# Editing a minibinder against probable terpene synthase 11

The target was probable terpene synthase 11 from Oleaceae, possibly just one domain of it. The site was a mostly helical surface with a short loop, mixing hydrophobic and charged side chains.

Target: MDKTICSKGIEELQERTRNALQRALDPMAAMELIDTLQWLGIAYNYEEEIDSWLNKLINWDAGDDLHATALRFRLLRTDGFPVSCDVFKKFMEKNGKFKESISQDTRGLLSLYEASSLGASGEDILLKP

Starting 90-residue minibinder: MSRLEEYEKLLREMEEFLEYIREHGEPNEPTEFAIRALRRAIDYFRDAIEGYKEGKISEREAESKVEIATAMMDIAEEILEEVEEEEEEQ

Predicted starting complex, target first:
Amino acid sequence: MDKTICSKGIEELQERTRNALQRALDPMAAMELIDTLQWLGIAYNYEEEIDSWLNKLINWDAGDDLHATALRFRLLRTDGFPVSCDVFKKFMEKNGKFKESISQDTRGLLSLYEASSLGASGEDILLKP
Amino acid sequence: MSRLEEYEKLLREMEEFLEYIREHGEPNEPTEFAIRALRRAIDYFRDAIEGYKEGKISEREAESKVEIATAMMDIAEEILEEVEEEEEEQ
């Protein structure tokens, strides 16, 4: 009986979360919510909305934002979409090291590290120190 | 109260809630997940407010971002409520 309150809140939470994904205007916003749902293990409740966004992300340009680039890469790769590591080349020097301006981007570097953790694929560009 | 003032008030409340949980929360995995979700929500919410104040995003865009941040916060609250209920039953 005491858990009945929790299940009522869960249904309301799920509806609000689904609406947030459906009404999102910004791919970055959608990616942040999708990422949160995935690492919490509840993304399966929003499969349709997430698939819709992943298909939009295929054609979306993350620009010069390392965090957005790494997050897009990880989300698409996790769902089986082919995304080239070449998207990271604009953040690197020709010797394979990341540009100095990137060393101060803590959020972007963390996202890149998370992308490289999918790196059972053995992709060298993601593992360079 | 203006829309911006409402957003700033909510952000302060979220920051206070995070600080309370960090000081008084049990050191377990679900609580750590809730803290991470709340930190992410706060960071995203702050970015939305700043973008709106600087005129870089429209009111509608800001509202959309706030809705996303609110969803993240609600998820964190649900996790913490679930942990608290389980601990009392144990």

All structures and binding outcomes here came from a prediction model, not from experiments. Each variant was built on and compared with the reference, meaning the best design so far. Edits always refer to the binder, which met the target through its second and third helices.

## Arg40→Leu/Glu67→Ser/Glu89→Trp

The predicted outcome of Arg40→Leu/Glu67→Ser/Glu89→Trp was no real change. Arg40 and Glu67 had formed salt bridges with target Asp35 and Arg23, while Glu89 had no steady contact. The variant could not be placed reliably, leaving it unclear why removing those bridges cost nothing.

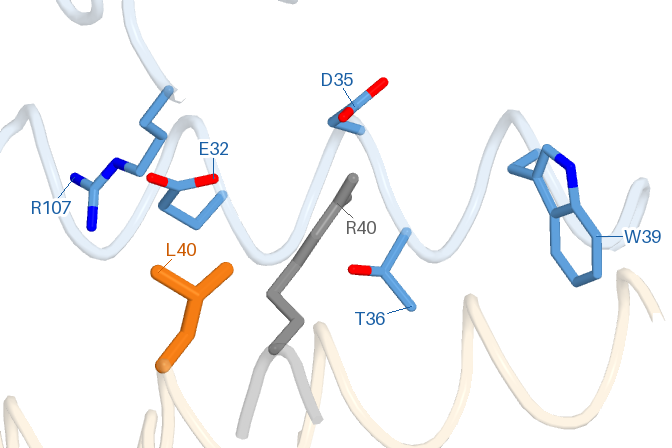
Arg40→Leu near target Asp35 and Trp39, with the old side chain gray, the new one orange and target residues blue. Dashes in these pictures mark polar contacts in a single prediction; the text follows the consensus of the predictions, so the two can differ.

## Ala71→Val

With Ala71→Val, predicted affinity improved. In helix 3, alanine had only grazed target Leu13, Thr17 and Leu33, whereas valine packed against target Arg16 and Thr17. Its extra methyl groups probably filled spare room, although Ile68 lost contact with target Ala20. This became the reference.

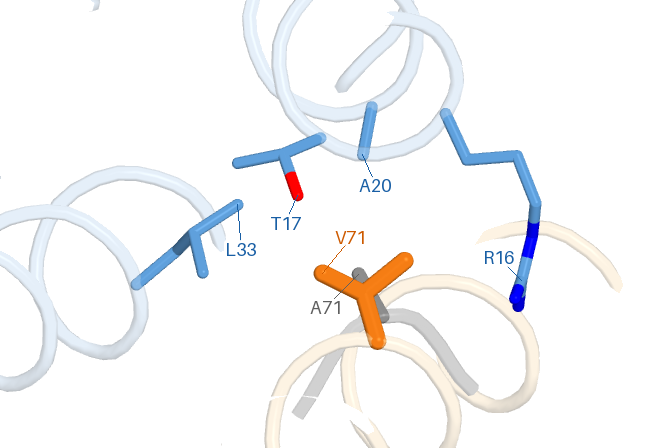
Ala71→Val beside target Arg16, Thr17, Ala20 and Leu33.

## Ala37→Thr

Next came Ala37→Thr, and modelled binding held. Both side chains merely brushed target Thr36 from helix 2, so threonine apparently added little. The reference stayed.

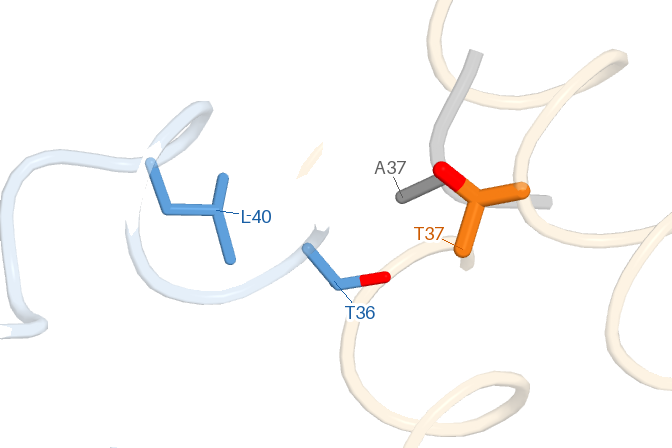
Ala37→Thr near target Thr36 and Leu40.

## Ser64→Phe/Glu67→Tyr

Per the model, Ser64→Phe/Glu67→Tyr probably lowered affinity. Ser64 had sat against target Leu25, and Glu67 had lightly touched target Arg16 and Ala20. No dependable pose emerged, but two aromatic rings may have crowded the loop region.

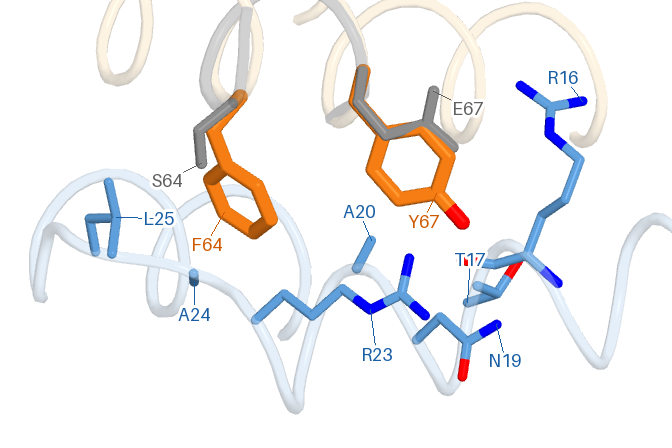
Ser64→Phe/Glu67→Tyr laid onto the earlier design's pose, near target Ala20, Arg23 and Leu25.

## Glu61→Gln/Ile68→Glu

When Glu61→Gln/Ile68→Glu went in, predicted affinity fell and the pose became uncertain. Glu61 had only skimmed target Leu25, but Ile68 had packed against target Ala24 and Ala29. A charge on that nonpolar patch was the likelier culprit, though neither edit was tested alone.

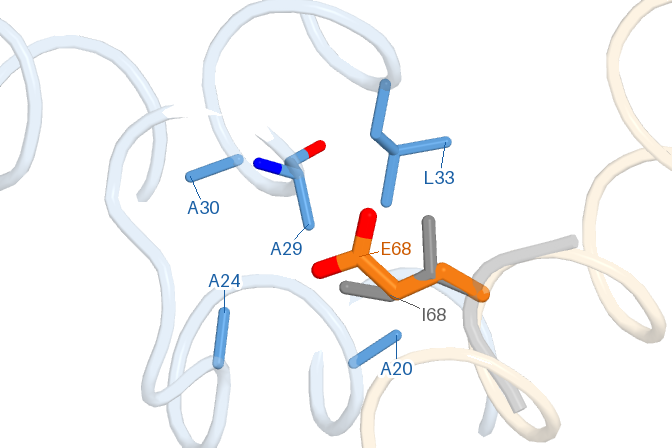
Ile68→Glu among target Ala20, Ala24, Ala29 and Leu33.

## Asp43→Thr/Ser64→Met

The computed result of Asp43→Thr/Ser64→Met was a loss, with no clear binding geometry. Asp43 had made only glancing contact with target Arg107. Both variants enlarging Ser64 had now fared worse, hinting at limited room beside target Leu25, though each included another edit.

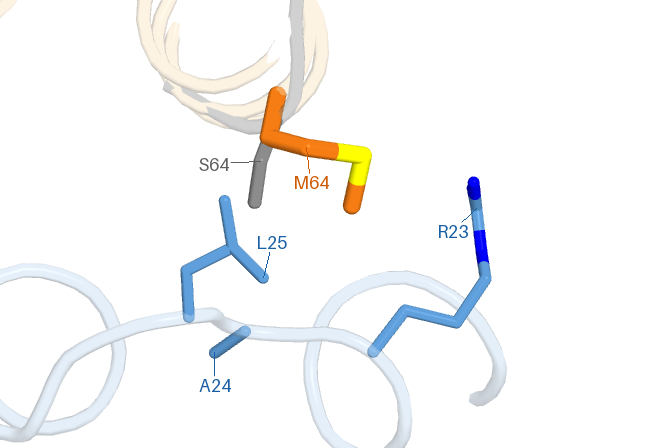
Ser64→Met beside target Arg23, Ala24 and Leu25.

## Ile68→Val

With Ile68→Val, predicted affinity was retained. The shorter side chain kept target Ala29 but lost Ala24, and Ile75 came off target Leu40. A branched hydrophobic residue seemed sufficient, but the edit was not kept.

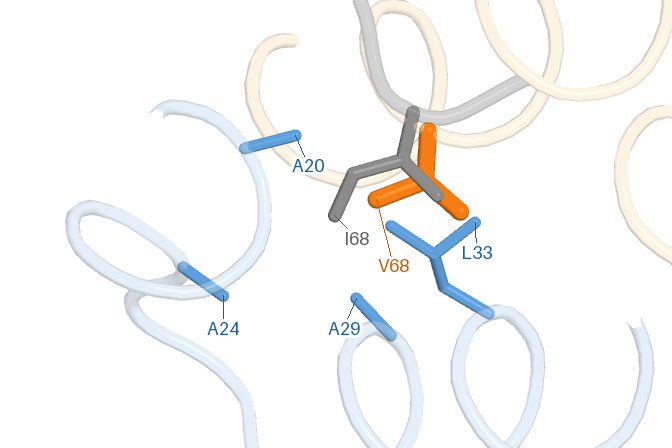
Ile68→Val near target Ala24 and Ala29.

## Arg36→Tyr/Glu67→Asp/Ile68→Met

For Arg36→Tyr/Glu67→Asp/Ile68→Met, modelled binding worsened. Arg36, beside target Trp39, and Glu67 had made only light contacts. Flexible methionine may have suited the target's Ala24 and Ala29 less well than isoleucine, but with three edits and no trustworthy pose, the cause stayed open.

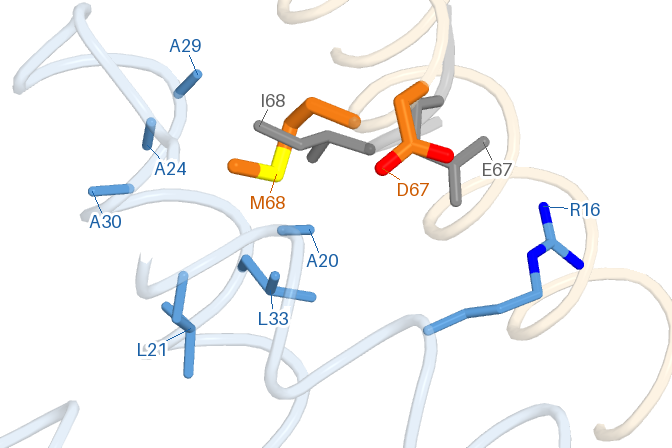
Glu67→Asp and Ile68→Met near target Arg16, Ala20, Ala24 and Ala29.

## Glu61→Pro/Val71→Ala/Ile75→Thr

According to the model, Glu61→Pro/Val71→Ala/Ile75→Thr probably left affinity unaltered. The binder shifted, with Pro61 still grazing target Leu25. Ala71 packed against target Thr17 and Leu33, and Thr75 met target Leu37 and Ile42 instead of Leu13 and Leu40. New hydrogen bonds, from Arg40 to target Thr36 and Glu78 to target Gln14, may have offset losing valine. The reference stayed.

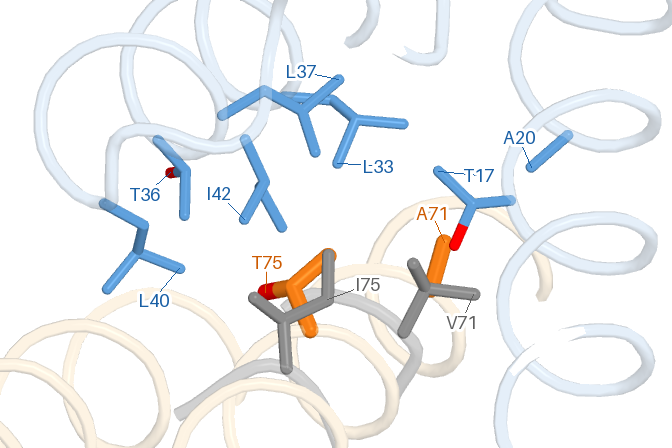
Val71→Ala and Ile75→Thr near target Thr17, Leu33, Leu37 and Ile42.

## Met73→Lys/Asp74→Glu

After Met73→Lys/Asp74→Glu, predicted affinity held steady. Position 73 made no lasting contact either way. Glu74 gave up aspartate's packing against target Leu13 but preserved the salt bridge to target Arg16, suggesting that either acid would serve. Neither edit was kept.

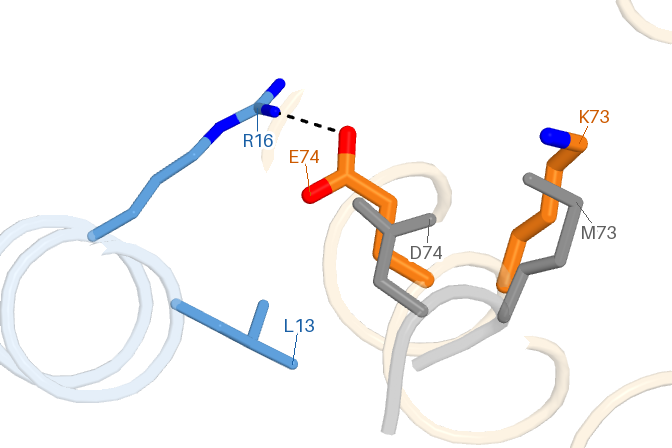
Met73→Lys and Asp74→Glu with target Leu13 and Arg16.

## Ala37→Phe/Asp47→Leu/Asp74→Gln

The predicted effect of Ala37→Phe/Asp47→Leu/Asp74→Gln was weaker binding. It removed the acids that had paired with target Arg107 and Arg16, and put a large ring where alanine had brushed target Thr36. Lost charge pairing or crowding could have been responsible, but the pose was unresolved.

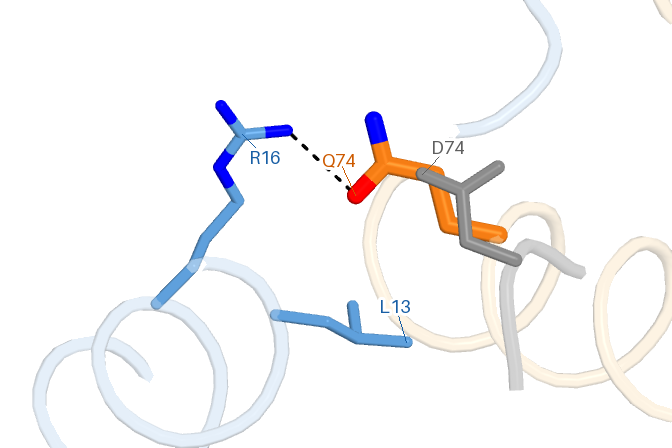
Asp74→Gln beside target Leu13 and Arg16.

## Phe33→Met/Val71→Trp/Asp74→Tyr

With Phe33→Met/Val71→Trp/Asp74→Tyr, predicted affinity diminished sharply, and no convincing complex formed. Phe33 had packed against target Trp39 and Leu40. Removing that ring, forcing tryptophan into valine's space and losing the salt bridge to target Arg16 could each have contributed.

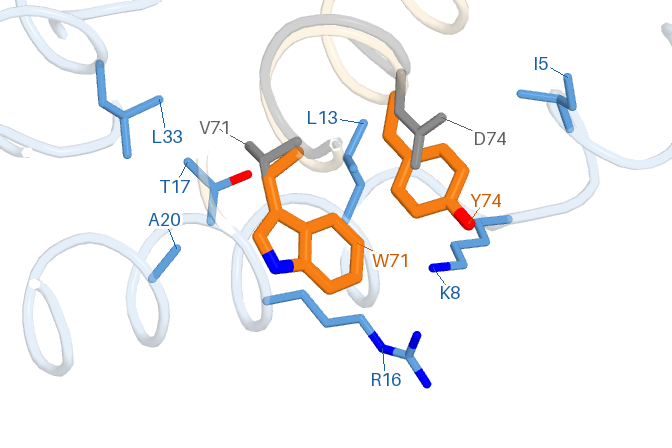
Val71→Trp and Asp74→Tyr near target Leu13, Arg16 and Thr17.

## Arg36→Trp

Then came Arg36→Trp, and computed binding held. Arginine had scarcely reached target Trp39, while tryptophan packed against target Asp35, Thr36 and Trp39. Meanwhile, Arg40 lost its salt bridge to target Glu114 and Ile75 left target Leu40, perhaps cancelling the gain. The reference stayed.

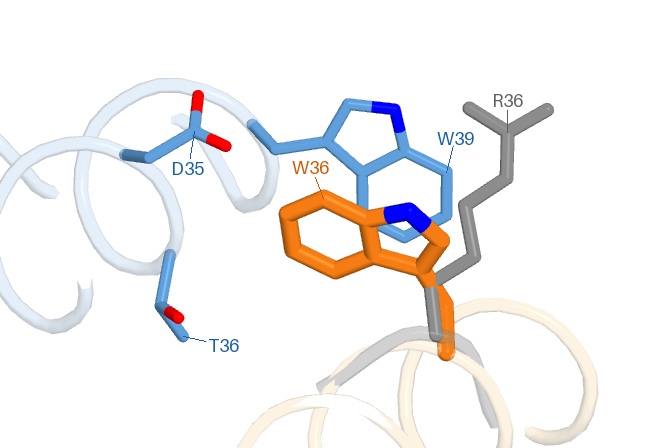
Arg36→Trp beside target Asp35, Thr36 and Trp39.

## Tyr44→Lys/Ile68→Val

The model suggested that Tyr44→Lys/Ile68→Val lowered affinity, and it gave no firm pose. Both original residues had packed against target Ala29. Since Val68 alone had been tolerated, suspicion fell on replacing the ring with lysine, or on weakening both contacts together.

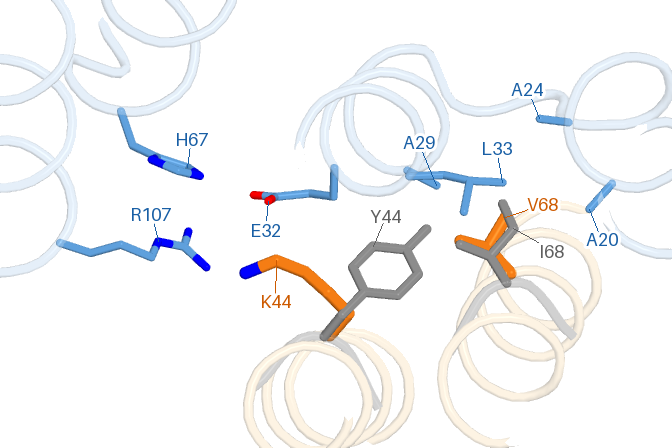
Tyr44→Lys and Ile68→Val near target Ala24, Ala29 and Glu32.

## Val71→Gln

When Val71→Gln was made, predicted affinity fell and the binder's placement became doubtful. Valine had fitted against target Arg16 and Thr17. Glutamine was probably too long and polar for a space that had accepted alanine and valine.

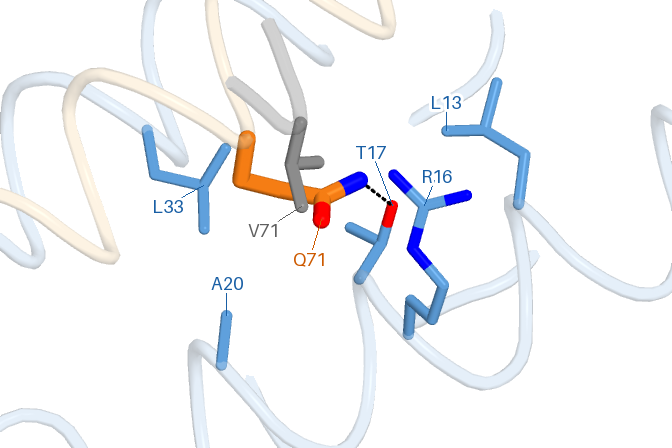
Val71→Gln among target Leu13, Arg16, Thr17 and Leu33.

## Arg40→Lys

The modelled outcome of Arg40→Lys was no change. Arginine had paired with target Asp35 and Glu114 while lying near the like-charged target Arg74. Lysine avoided that neighbour and paired with target Glu32 and Asp35, but Ile75 lost target Leu40. It looked like an even trade, and the reference stayed.

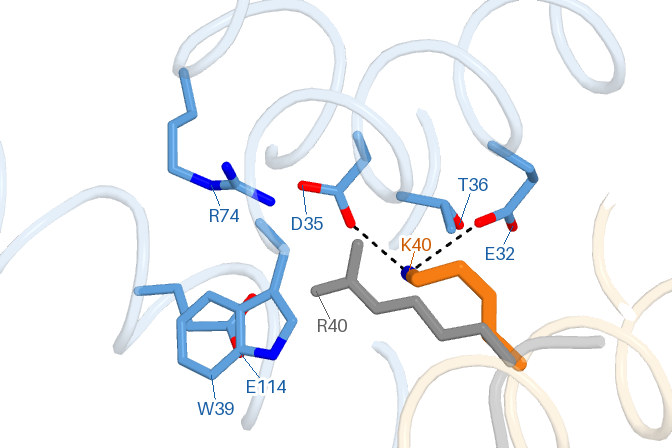
Arg40→Lys among target Glu32, Asp35, Arg74 and Glu114.

## Arg40→Lys/Tyr44→His

With Arg40→Lys/Tyr44→His, predicted affinity improved. Lys40 again bridged target Glu32 and Asp35, His44 kept tyrosine's packing against target Ala29, and Lys65 gained packing against target Asp26. Lys40 alone had been neutral, pointing to the smaller ring or the combination, though the contacts did not clearly explain the gain. This became the reference.

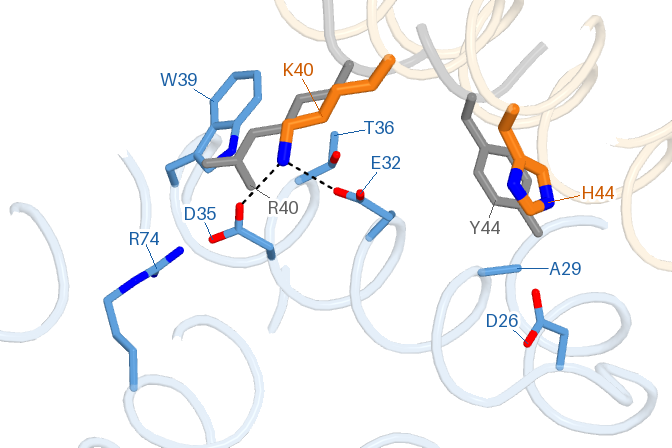
Arg40→Lys and Tyr44→His near target Ala29, Glu32 and Asp35.

## Arg22→Lys/Ala37→Thr/Lys65→Leu

For Arg22→Lys/Ala37→Thr/Lys65→Leu, modelled binding improved greatly. Position 22, in helix 1, made no steady contact, and Thr37 only brushed target Thr36. Leu65 gave up lysine's salt bridge to target Asp26 but still packed against it.

Elsewhere, Glu29 replaced Arg36 against target Trp39, Phe33 gained target Thr36, Lys40 traded its bridge to target Glu32 for packing, and Glu78 left target Ile10. Helix-favouring leucine may have helped seat the binder, since Thr37 had been neutral earlier, but no variant isolated it. All three edits were kept.

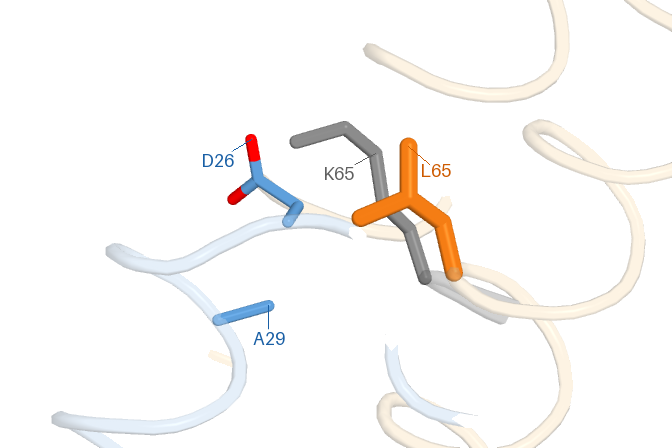
Lys65→Leu beside target Asp26 and Ala29.

## The resulting design

The best design carried Arg22→Lys/Ala37→Thr/Arg40→Lys/Tyr44→His/Lys65→Leu/Ala71→Val. It had a confidently modelled interface and was predicted to bind far better than the start.

Final sequence: MSRLEEYEKLLREMEEFLEYIKEHGEPNEPTEFAIRTLRKAIDHFRDAIEGYKEGKISEREAESLVEIATVMMDIAEEILEEVEEEEEEQ

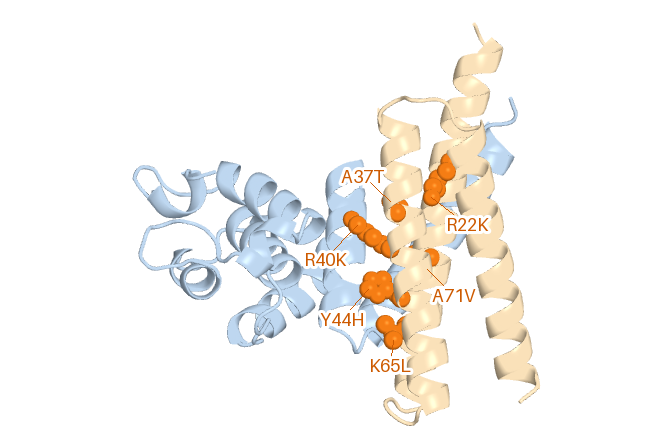
The whole final complex, with the target pale blue, the binder pale orange and side chains that differ from the start as orange spheres.

## What this target wants

Along helix 3, the predictions favored compact hydrophobic residues: valine at 71 against target Arg16 and Thr17, and isoleucine or valine at 68 against target Ala29. Met72 covered target Glu32 and Leu33, and Ile79 met target Leu40. At the loop, the favored design had small Ser64 hydrogen bonding to the backbone of target Arg23 and Leu25, with Leu65 against target Asp26. Either acid at 74 paired with target Arg16, and Glu67 paired with target Arg23.

On helix 2, the predictions favored Phe33 against target Thr36, Trp39 and Leu40, and Lys40 together with His44. That histidine ended up packed against target Met28 and Ala29 and hydrogen bonded to target Glu32.

The clearest thing to avoid was glutamine at 71. On evidence from combined edits only, the predictions also disfavored tryptophan at 71, bulk at 64, charge at 68, lysine at 44 and losing the acid at 74.